# A nanobody at the surface of PemK

The target was the growth inhibitor PemK from Pseudomonadota, the toxin of a bacterial toxin-antitoxin pair. The site lay along a helix near the end of its chain and took in a neighboring loop and the C-terminal tail. All structures and binding outcomes described here came from computation, and none was measured.

Target sequence: MKRGNIVTVVSNGDYGKPRPALIVQSDIFSQHPSVVVAPFTSVLTGASVFRYRMEPDDSNGLNCISEVMLDKLTAVPRHRLGNFCGSASKKDMQLVTQLMAVFLGIV

Starting nanobody: EVQLVESGGGLVQPGGSLTLSCAASGFAVSDDPMAWYRQAPGKKRELVAFILTDGQARYMDSVKGRFTISRDNAKNSVYLQMNSLRAEDTAVYYCAAIDLPTLLRSWGQGTLVTVSS

Co-folded model of the target and the binder:
């Protein structure tokens, strides 16, 4: 599991459908017991300042147009990571990084 | 040396319009996210709008639909078009660049916008 991978995250207490999430944690910290992810939603707002729209492509494993929510970063235990879905492109990860930098007040 | 110089501020009536300019030197405005912030008297500086390196613009809810951020790479400049101005838009407006390689943020000196009848 690497930064830029799109993976499923298993919810506690509900055996419903796992949700896709984007791994944004640095690969240097692969031994850390949790991983920071940004969740996807298929509910398109169109106007959210810190959401990044991604369309399905050959590599990312998305089934529909989705938004990754960069204002809802969360740490999850590694055992709650499910299946590998695909990878975000380098271009997408560059823009995602800019959005996170603005939201988190980095520099 | 990196410099940002804001201009275009002034006194305007409610409902009026104003265009702010930010001229950059020492770096290319196309290489970094560029932002406008504002600070009203006695308040914290707040984000207004920003533009990503691919040209995507984002707006805080307080200004969405009224303000437009744009970038002119040939003039190495960023603009803030402000329409339907309100008294609560009165503030010093600052241009900022986030230099991603160095993680340094550069600020201009600001330009005052006063919205008053």
């Amino acid at each position: 599991m690497k930064r830029g991978n799109i993976v499923t995250v298993v919810s506690n207490g509900d055996y419903g459908k796992p949700r896709p999430a984007l791994i944004v944690q640095s690969d240097i910290f692969s031994q850390h017991p949790s991983v920071v992810v940004a969740p996807f939603t298929s509910v398109l707002t169109g106007a959210s300042v810190f959401r990044y729209r991604m369309e399905p492509d050959d590599s990312n494993g998305l089934n529909c147009i989705s938004e990754v929510m960069l204002d809802k970063l969360t740490a999850v235990p590694r055992h709650r990571l499910g299946n590998f879905c695909g990878s975000a492109s380098k271009k997408d990860m560059q823009l995602v990084t800019q959005l996170m930098a603005v939201f988190l007040g980095i520099v | 040396e990196v410099q940002l110089v804001e201009s275009g501020g002034g006194l305007v009536q409610p409902g009026g319009s104003l265009t702010l300019s930010c001229a950059a030197s020492g770096f290319a405005v196309s290489d970094d996210p560029m932002a406008w912030y504002r600070q009203a008297p006695g308040k914290k500086r707040e984000l207004v709008a920003f533009i990503l390196t691919d040209g995507q613009a984002r707006y805080m809810d307080s200004v969405k639909g009224r303000f437009t951020i744009s970038r002119d790479n040939a003039k190495n400049s960023v603009y803030l078009q402000m329409n339907s101005l309100r008294a609560e838009d009165t503030a010093v407006y600052y241009c900022a660049a986030i230099d991603l390689p160095t993680l340094l943020r550069s600020w201009g000196q600001g330009t005052l916008v006063t919205v008053s009848s």

Residues are numbered sequentially along each chain, without an antibody numbering scheme. In the starting complex, Phe50, Leu52 and Asp54 of the binder's CDR2 loop lay against the target helix, while Thr53 hydrogen-bonded to target Gln98. Pro33 of CDR1 rested on the same glutamine. Binder Arg58, with framework residues Met60 and Lys64, engaged the target stretch from Ala47 to Arg51. From CDR3, Leu100 reached the helix, and Leu103 and Arg105 met the tail.

Each variant was built on the best design so far, called the baseline, and compared with it.

## 1. L104E

With L104E, predicted binding was essentially unchanged, and the baseline stood. Leu104 of CDR3 had only grazed target Val107, and the glutamate made no lasting contact, although binder Arg105 gained one with target Gly105. The position was probably peripheral enough to carry a charge at little cost.

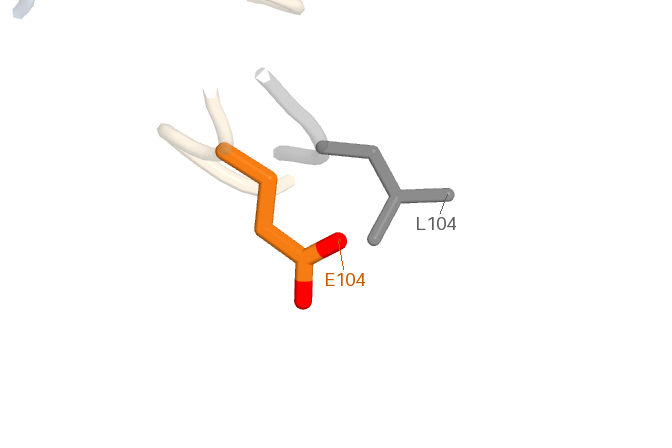
L104E, with the old binder laid onto the new pose, the old side chain gray and the new one orange; target residues, blue in other close-ups, are too distant to appear. The close-ups each come from a single predicted structure, whose polar contacts are dashed; the text follows the consensus of the predictions, so the two can differ.

## 2. I98L

I98L was predicted to strengthen binding and was carried forward. In CDR3, Ile98 had merely brushed target Val102, Ile106 and Val107. Leucine settled against Val107, and binder Leu100 gained contact with that residue too. Since the two isomers have much the same size and hydrophobicity, the gain probably came from shape: leucine branches farther from the backbone, which may have suited the tail better.

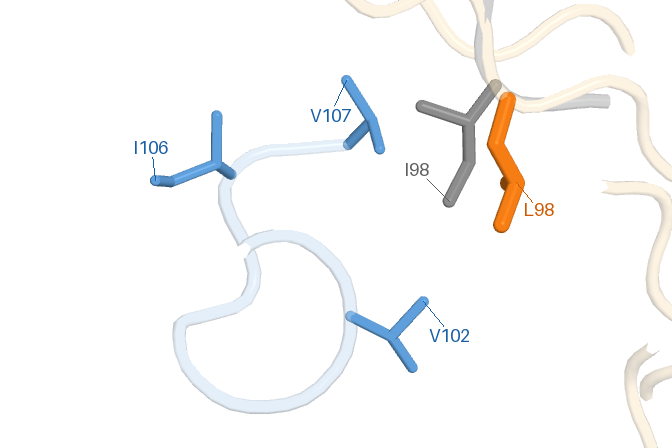
I98L beside target Val102, Ile106 and Val107.

## 3. P33N

P33N greatly reduced predicted binding and was discarded. Pro33 of CDR1 had rested against target Gln98, but the asparagine variant could not be placed reliably on the target, so its contacts were unknown. One possible reason was that a polar amide is costly to bury where a nonpolar ring had sat, unless it finds hydrogen-bond partners.

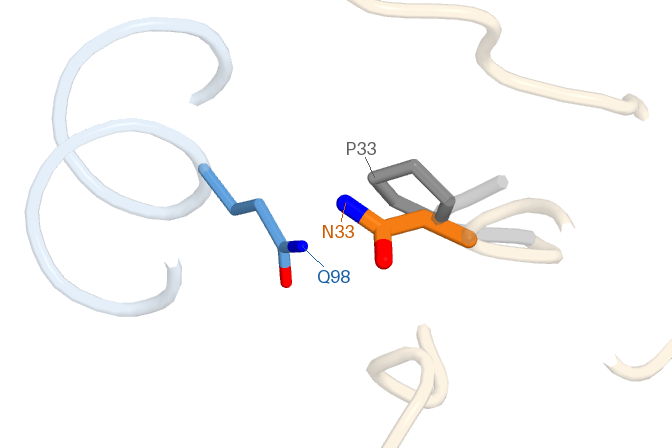
P33N with target Gln98.

## 4. F50D

F50D was computed to be strongly unfavorable, so the phenylalanine stayed. Binder Phe50 had bridged Val49 and Phe50 of the target loop and Leu99 and Val102 of the helix. With aspartate, no dependable binding arrangement emerged. A short carboxylate would be expected to cover this hydrophobic patch poorly and to pay heavily for shedding its water.

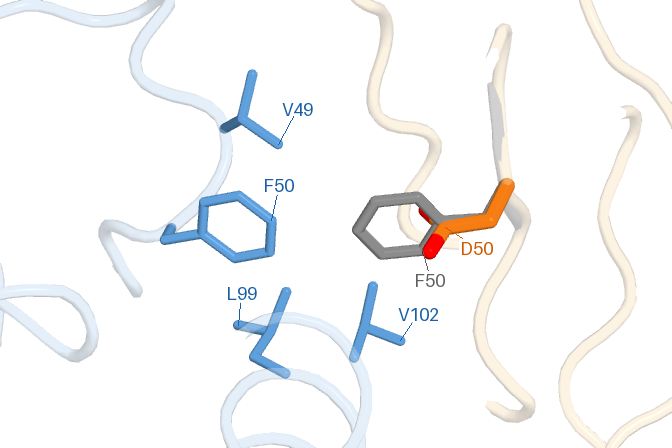
The F50D variant laid onto the earlier pose, with target Val49, Phe50, Leu99 and Val102.

## 5. L52Y

Predicted binding fell sharply with L52Y, and the change was dropped. Leu52 of CDR2 had nestled against target Leu95 and Leu99, one helical turn apart. The variant's position on the target was uncertain. Tyrosine offers ample nonpolar surface, but its long, rigid ring and hydroxyl may not have fitted a space that suited leucine.

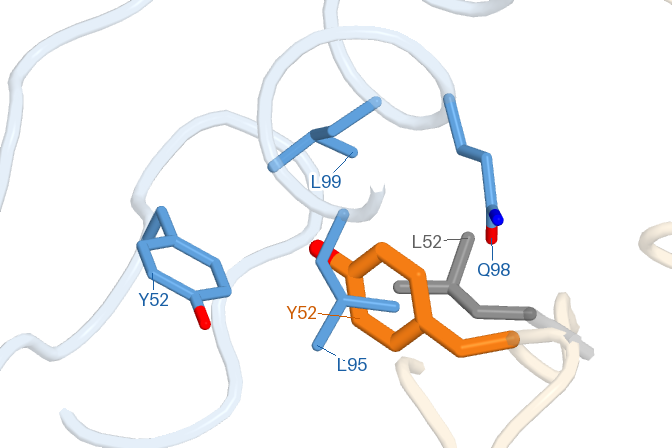
L52Y among target Tyr52, Leu95, Gln98 and Leu99.

## 6. D54N

D54N left predicted binding about the same and was not adopted. At this CDR2 position, aspartate and asparagine both lay against target Leu95. The change removed a negative charge while nearly preserving shape, which suggested that the charge contributed little.

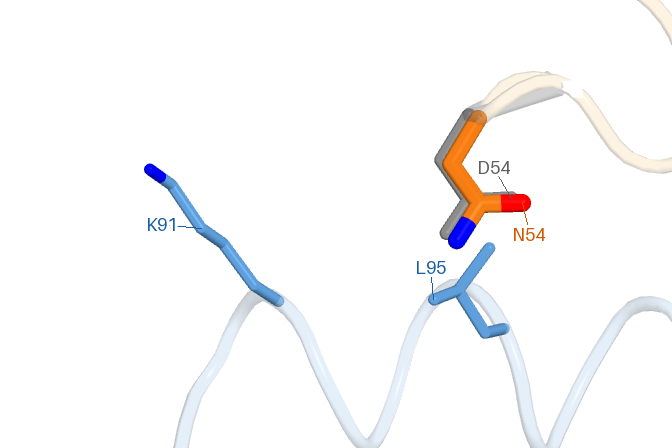
D54N near target Lys91 and Leu95.

## 7. P33I

P33I improved predicted binding and joined I98L in the baseline. Isoleucine kept the proline's contact with target Gln98 and extended to Val102, on the next turn of the helix. Elsewhere, binder Leu100 gained contact with target Thr97, while binder Arg105 lost its packing against target Val107. The added hydrophobic reach was a plausible source of the gain, and it was something asparagine could not have supplied.

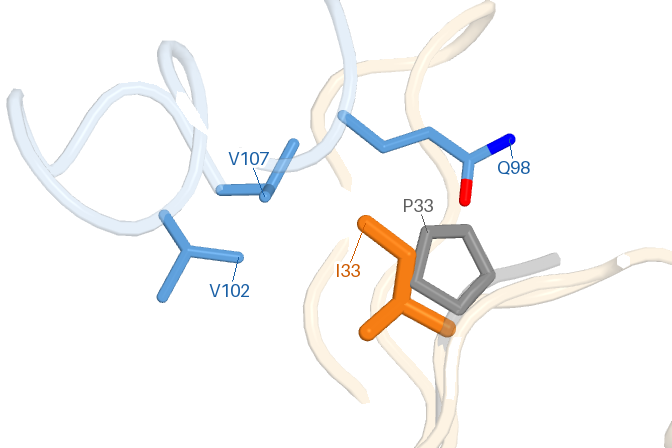
P33I with target Gln98, Val102 and Val107.

## 8. I33L + L103P

Together, I33L + L103P were predicted to weaken binding, and neither was kept. Leu33 met target Gln98 and Val102, as isoleucine had. In CDR3, Leu103 had by then only skimmed target Ile106 and Val107, and proline made no persistent contact. Packing was also lost between binder Lys64 and target Ala47, and between binder Leu100 and target Thr97. Proline may have constrained the loop, or leucine may have fitted less closely; their effects could not be separated.

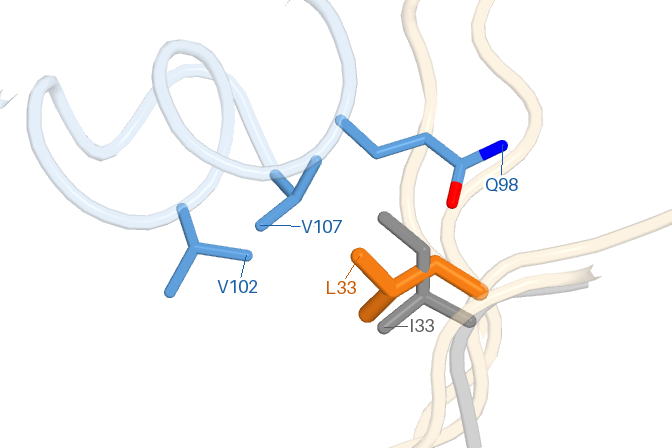
The I33L change of the pair, with target Gln98, Val102 and Val107.

## 9. L52I + D54Y

L52I + D54Y was computed to be highly unfavorable, leaving the baseline in place. Ile52 retained contact with target Leu95 and Leu99 and added Gln98. Tyr54 kept the aspartate's contact with target Leu95, reached Lys91 and hydrogen-bonded to Gln94. Binder Thr53 and Gln56 also came against Leu95.

Against these additions, binder Thr53 lost a hydrogen bond to target Gln98, binder Arg58 lost its bond to the backbone of target Arg51, and binder Leu100 left target Thr97. The new contacts may have come at the expense of more valuable polar ones, although neither change could be blamed alone.

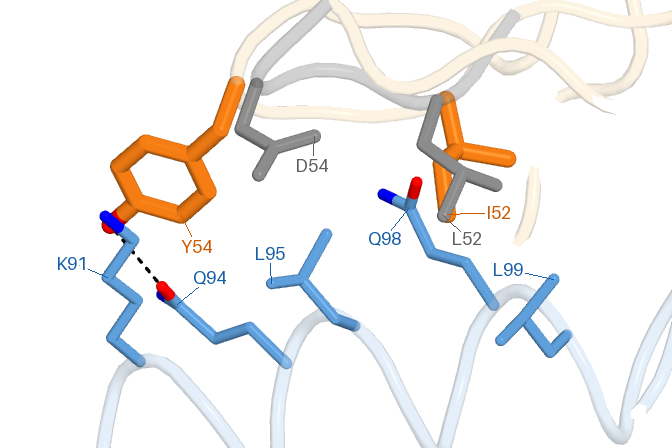
L52I + D54Y along target Lys91, Gln94, Leu95, Gln98 and Leu99.

## 10. R58Y

R58Y brought a large reduction in predicted binding and was set aside. Arg58 of CDR2 had hydrogen-bonded to the backbone of target Val49 and Arg51 while lying against Val49 and Leu99. The tyrosine variant gave no trustworthy model of the complex. Arginine's flexible chain ends in a group able to donate hydrogen bonds to neighboring carbonyls, an arrangement that a phenol probably could not reproduce.

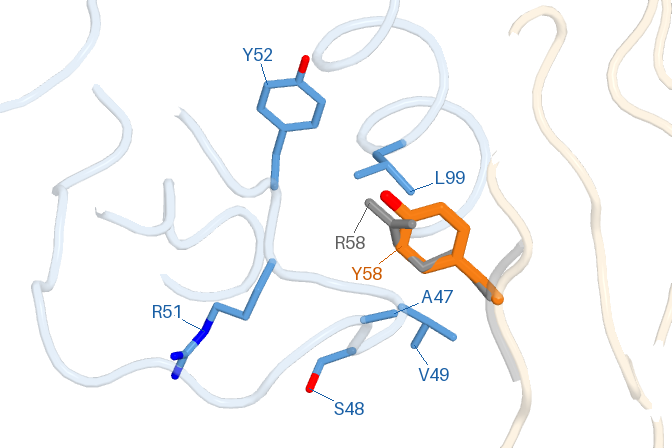
R58Y with target Ala47, Ser48, Val49, Arg51, Tyr52 and Leu99.

## 11. F50E

F50E was predicted to weaken binding severely and was rejected. The binder's aromatic ring had covered target Val49, Phe50, Leu99 and Val102, and with glutamate the binding mode was unresolved. The acid's extra methylene did not avert the loss seen with aspartate. Both results pointed to a patch that needed nonpolar bulk, disfavored negative charge, or both.

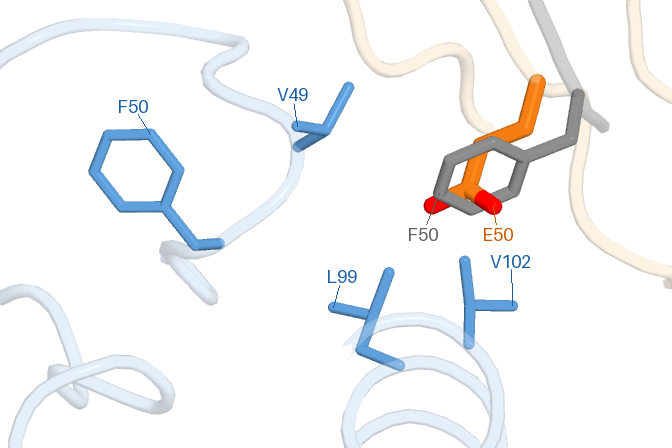
F50E with target Val49, Phe50, Leu99 and Val102.

## 12. D54N

On the baseline that now carried Ile33, D54N again left predicted binding roughly unchanged, and aspartate was retained. Contact with target Leu95 persisted through the exchange of acid for amide. The repeat supported the inference that this position did not depend on its charge.

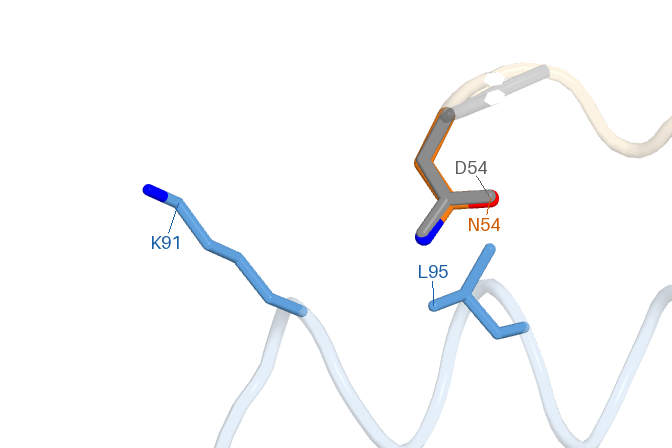
D54N beside target Lys91 and Leu95.

## 13. P101S

P101S was computed to be favorable and entered the baseline. Neither proline nor serine at this CDR3 position held a stable contact with the target, and elsewhere binder Lys64 lost its packing against target Ala47. The contacts therefore did not explain the gain. Releasing proline's backbone constraint might have eased the loop's conformation, but that remained conjecture.

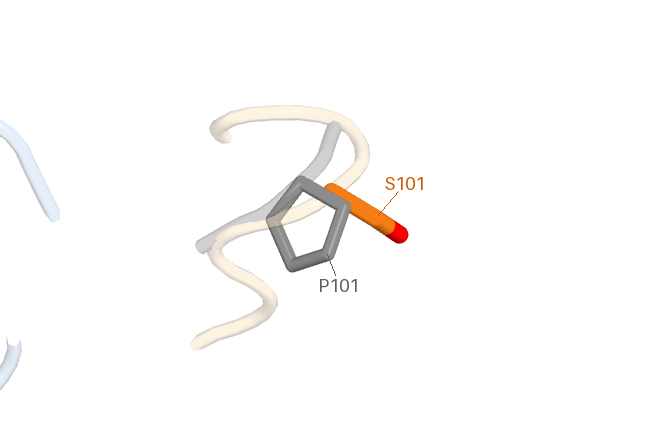
P101S, with no target residue near enough to be drawn.

## 14. D32H + T102R

Predicted binding was improved by D32H + T102R, and both changes were carried forward. Binder positions 32, in CDR1, and 102, in CDR3, lacked sustained contact with the target before and after, so direct interactions offered no explanation. Removing an acid and adding an arginine made the binder more positive and may have altered its loops, but neither change was tested alone.

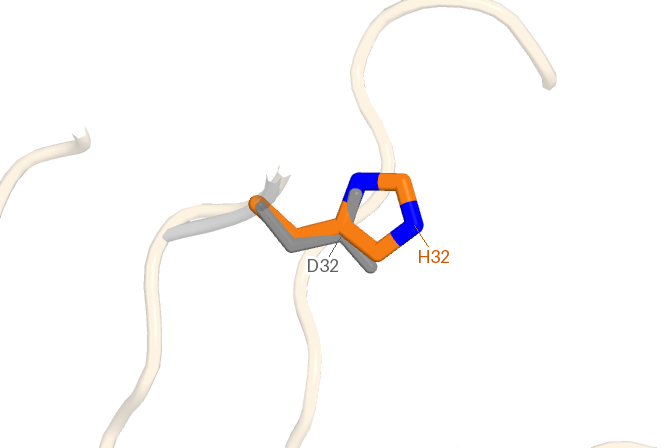
The D32H change of the pair, with no target residue within drawing range.

## 15. R105W

R105W greatly reduced predicted binding, and arginine stayed. In this baseline, Arg105 of CDR3 had hydrogen-bonded to the backbone of target Val107, the last residue of the chain. Tryptophan lay against that valine without the bond. Binder Leu98 and Leu100 both lost contact with it, and Leu100 also left target Ala101. The bulky indole appeared to have sacrificed a polar anchor while disturbing the packing around it.

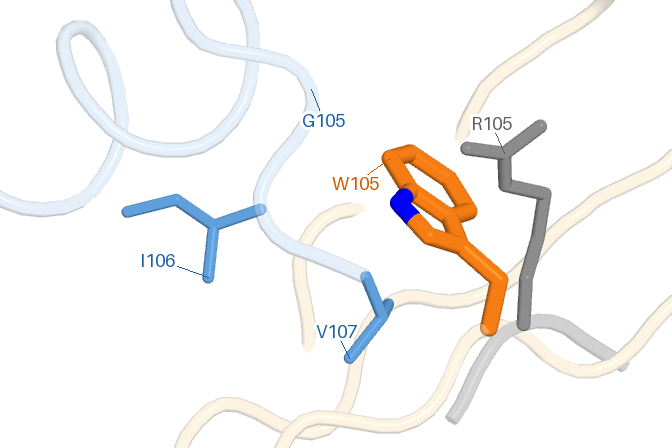
R105W beside target Gly105, Ile106 and Val107.

## 16. I33V + R58F

The pair I33V + R58F was computed to be unfavorable and was not retained. The shorter Val33 still touched target Gln98 but no longer reached Val102. Phe58 lay against target Ser48, Val49 and Leu99, yet lacked the arginine's hydrogen bonds to the backbone of Val49 and Arg51. Binder Leu52 also lost contact with target Leu99. Earlier variants suggested that either change could have been costly, and their shares were unknown.

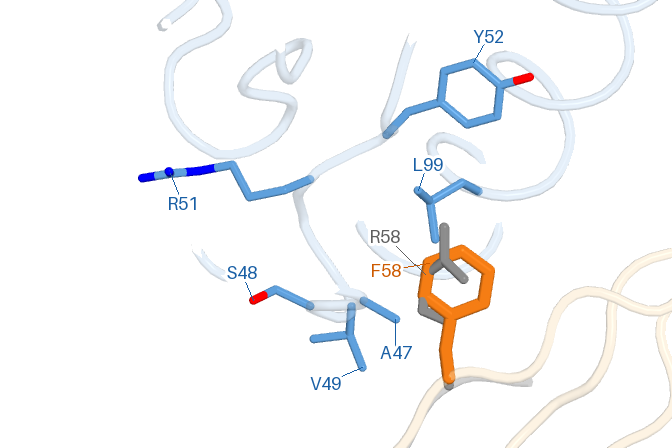
The R58F change of the pair, with target Ala47, Ser48, Val49, Arg51, Tyr52 and Leu99.

## 17. I33Y + L52Y

I33Y + L52Y was predicted to weaken binding greatly, and the baseline held. Binder Ile33 had contacted target Gln98 and Val102, and binder Leu52 had contacted target Leu95 and Leu99. With tyrosines at both positions, no reliable placement was found, perhaps because the rings crowded the helix. Since L52Y alone had already caused a large predicted loss, this variant revealed little about Tyr33.

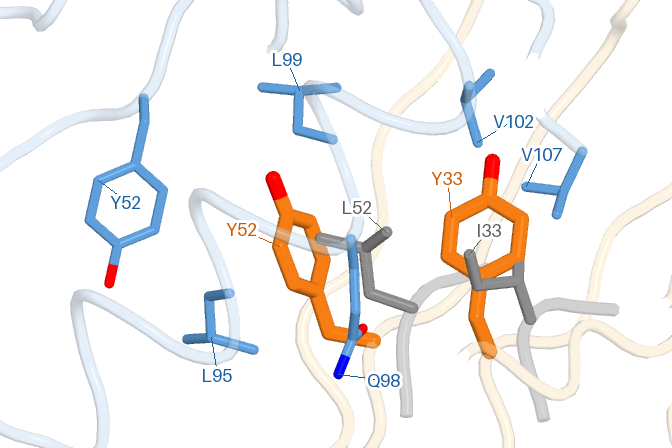
I33Y + L52Y with target Tyr52, Leu95, Gln98, Leu99, Val102 and Val107.

## The final design

The best design was variant 14, which carried D32H + P33I + I98L + P101S + T102R. Its predicted binding was greatly improved over the start, and its interface was modelled with confidence.

Final nanobody: EVQLVESGGGLVQPGGSLTLSCAASGFAVSDHIMAWYRQAPGKKRELVAFILTDGQARYMDSVKGRFTISRDNAKNSVYLQMNSLRAEDTAVYYCAALDLSRLLRSWGQGTLVTVSS

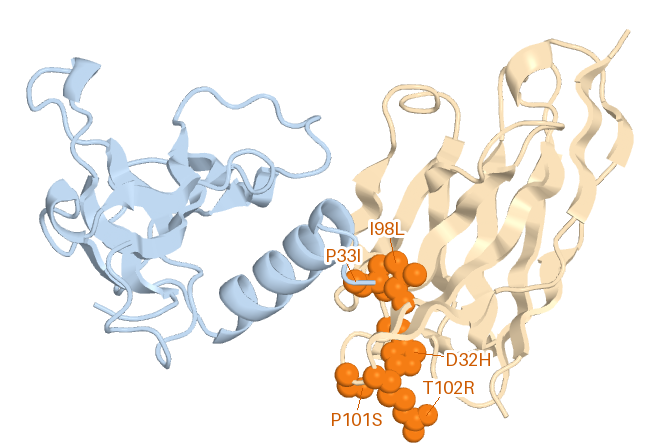
The whole final complex, with PemK pale blue, the nanobody pale orange and the side chains that differ from the start as orange spheres.

## What PemK wanted from a binder

The predictions favored closely fitted hydrophobic side chains bordered by hydrogen bonds. On the binder, this meant aromatic Phe50 between the target's loop and helix, aliphatic Leu52 and Ile33 along the helix, and Leu98, accompanied by Leu100, against target Val107. The favored polar anchors were binder Arg58 and Arg105, both bonded to target backbone. Binder Thr53 also hydrogen-bonded to target Gln98, although it was never varied.

The predictions disfavored acids at binder position 50, asparagine at 33, tyrosine at 52 and aromatic replacements for either anchoring arginine. They tolerated asparagine at 54 and glutamate at 104, and away from direct contact they favored Ser101 and the pairing of His32 with Arg102. Added packing was associated with better predicted binding when it preserved the polar anchors, and with worse when their hydrogen bonds were lost.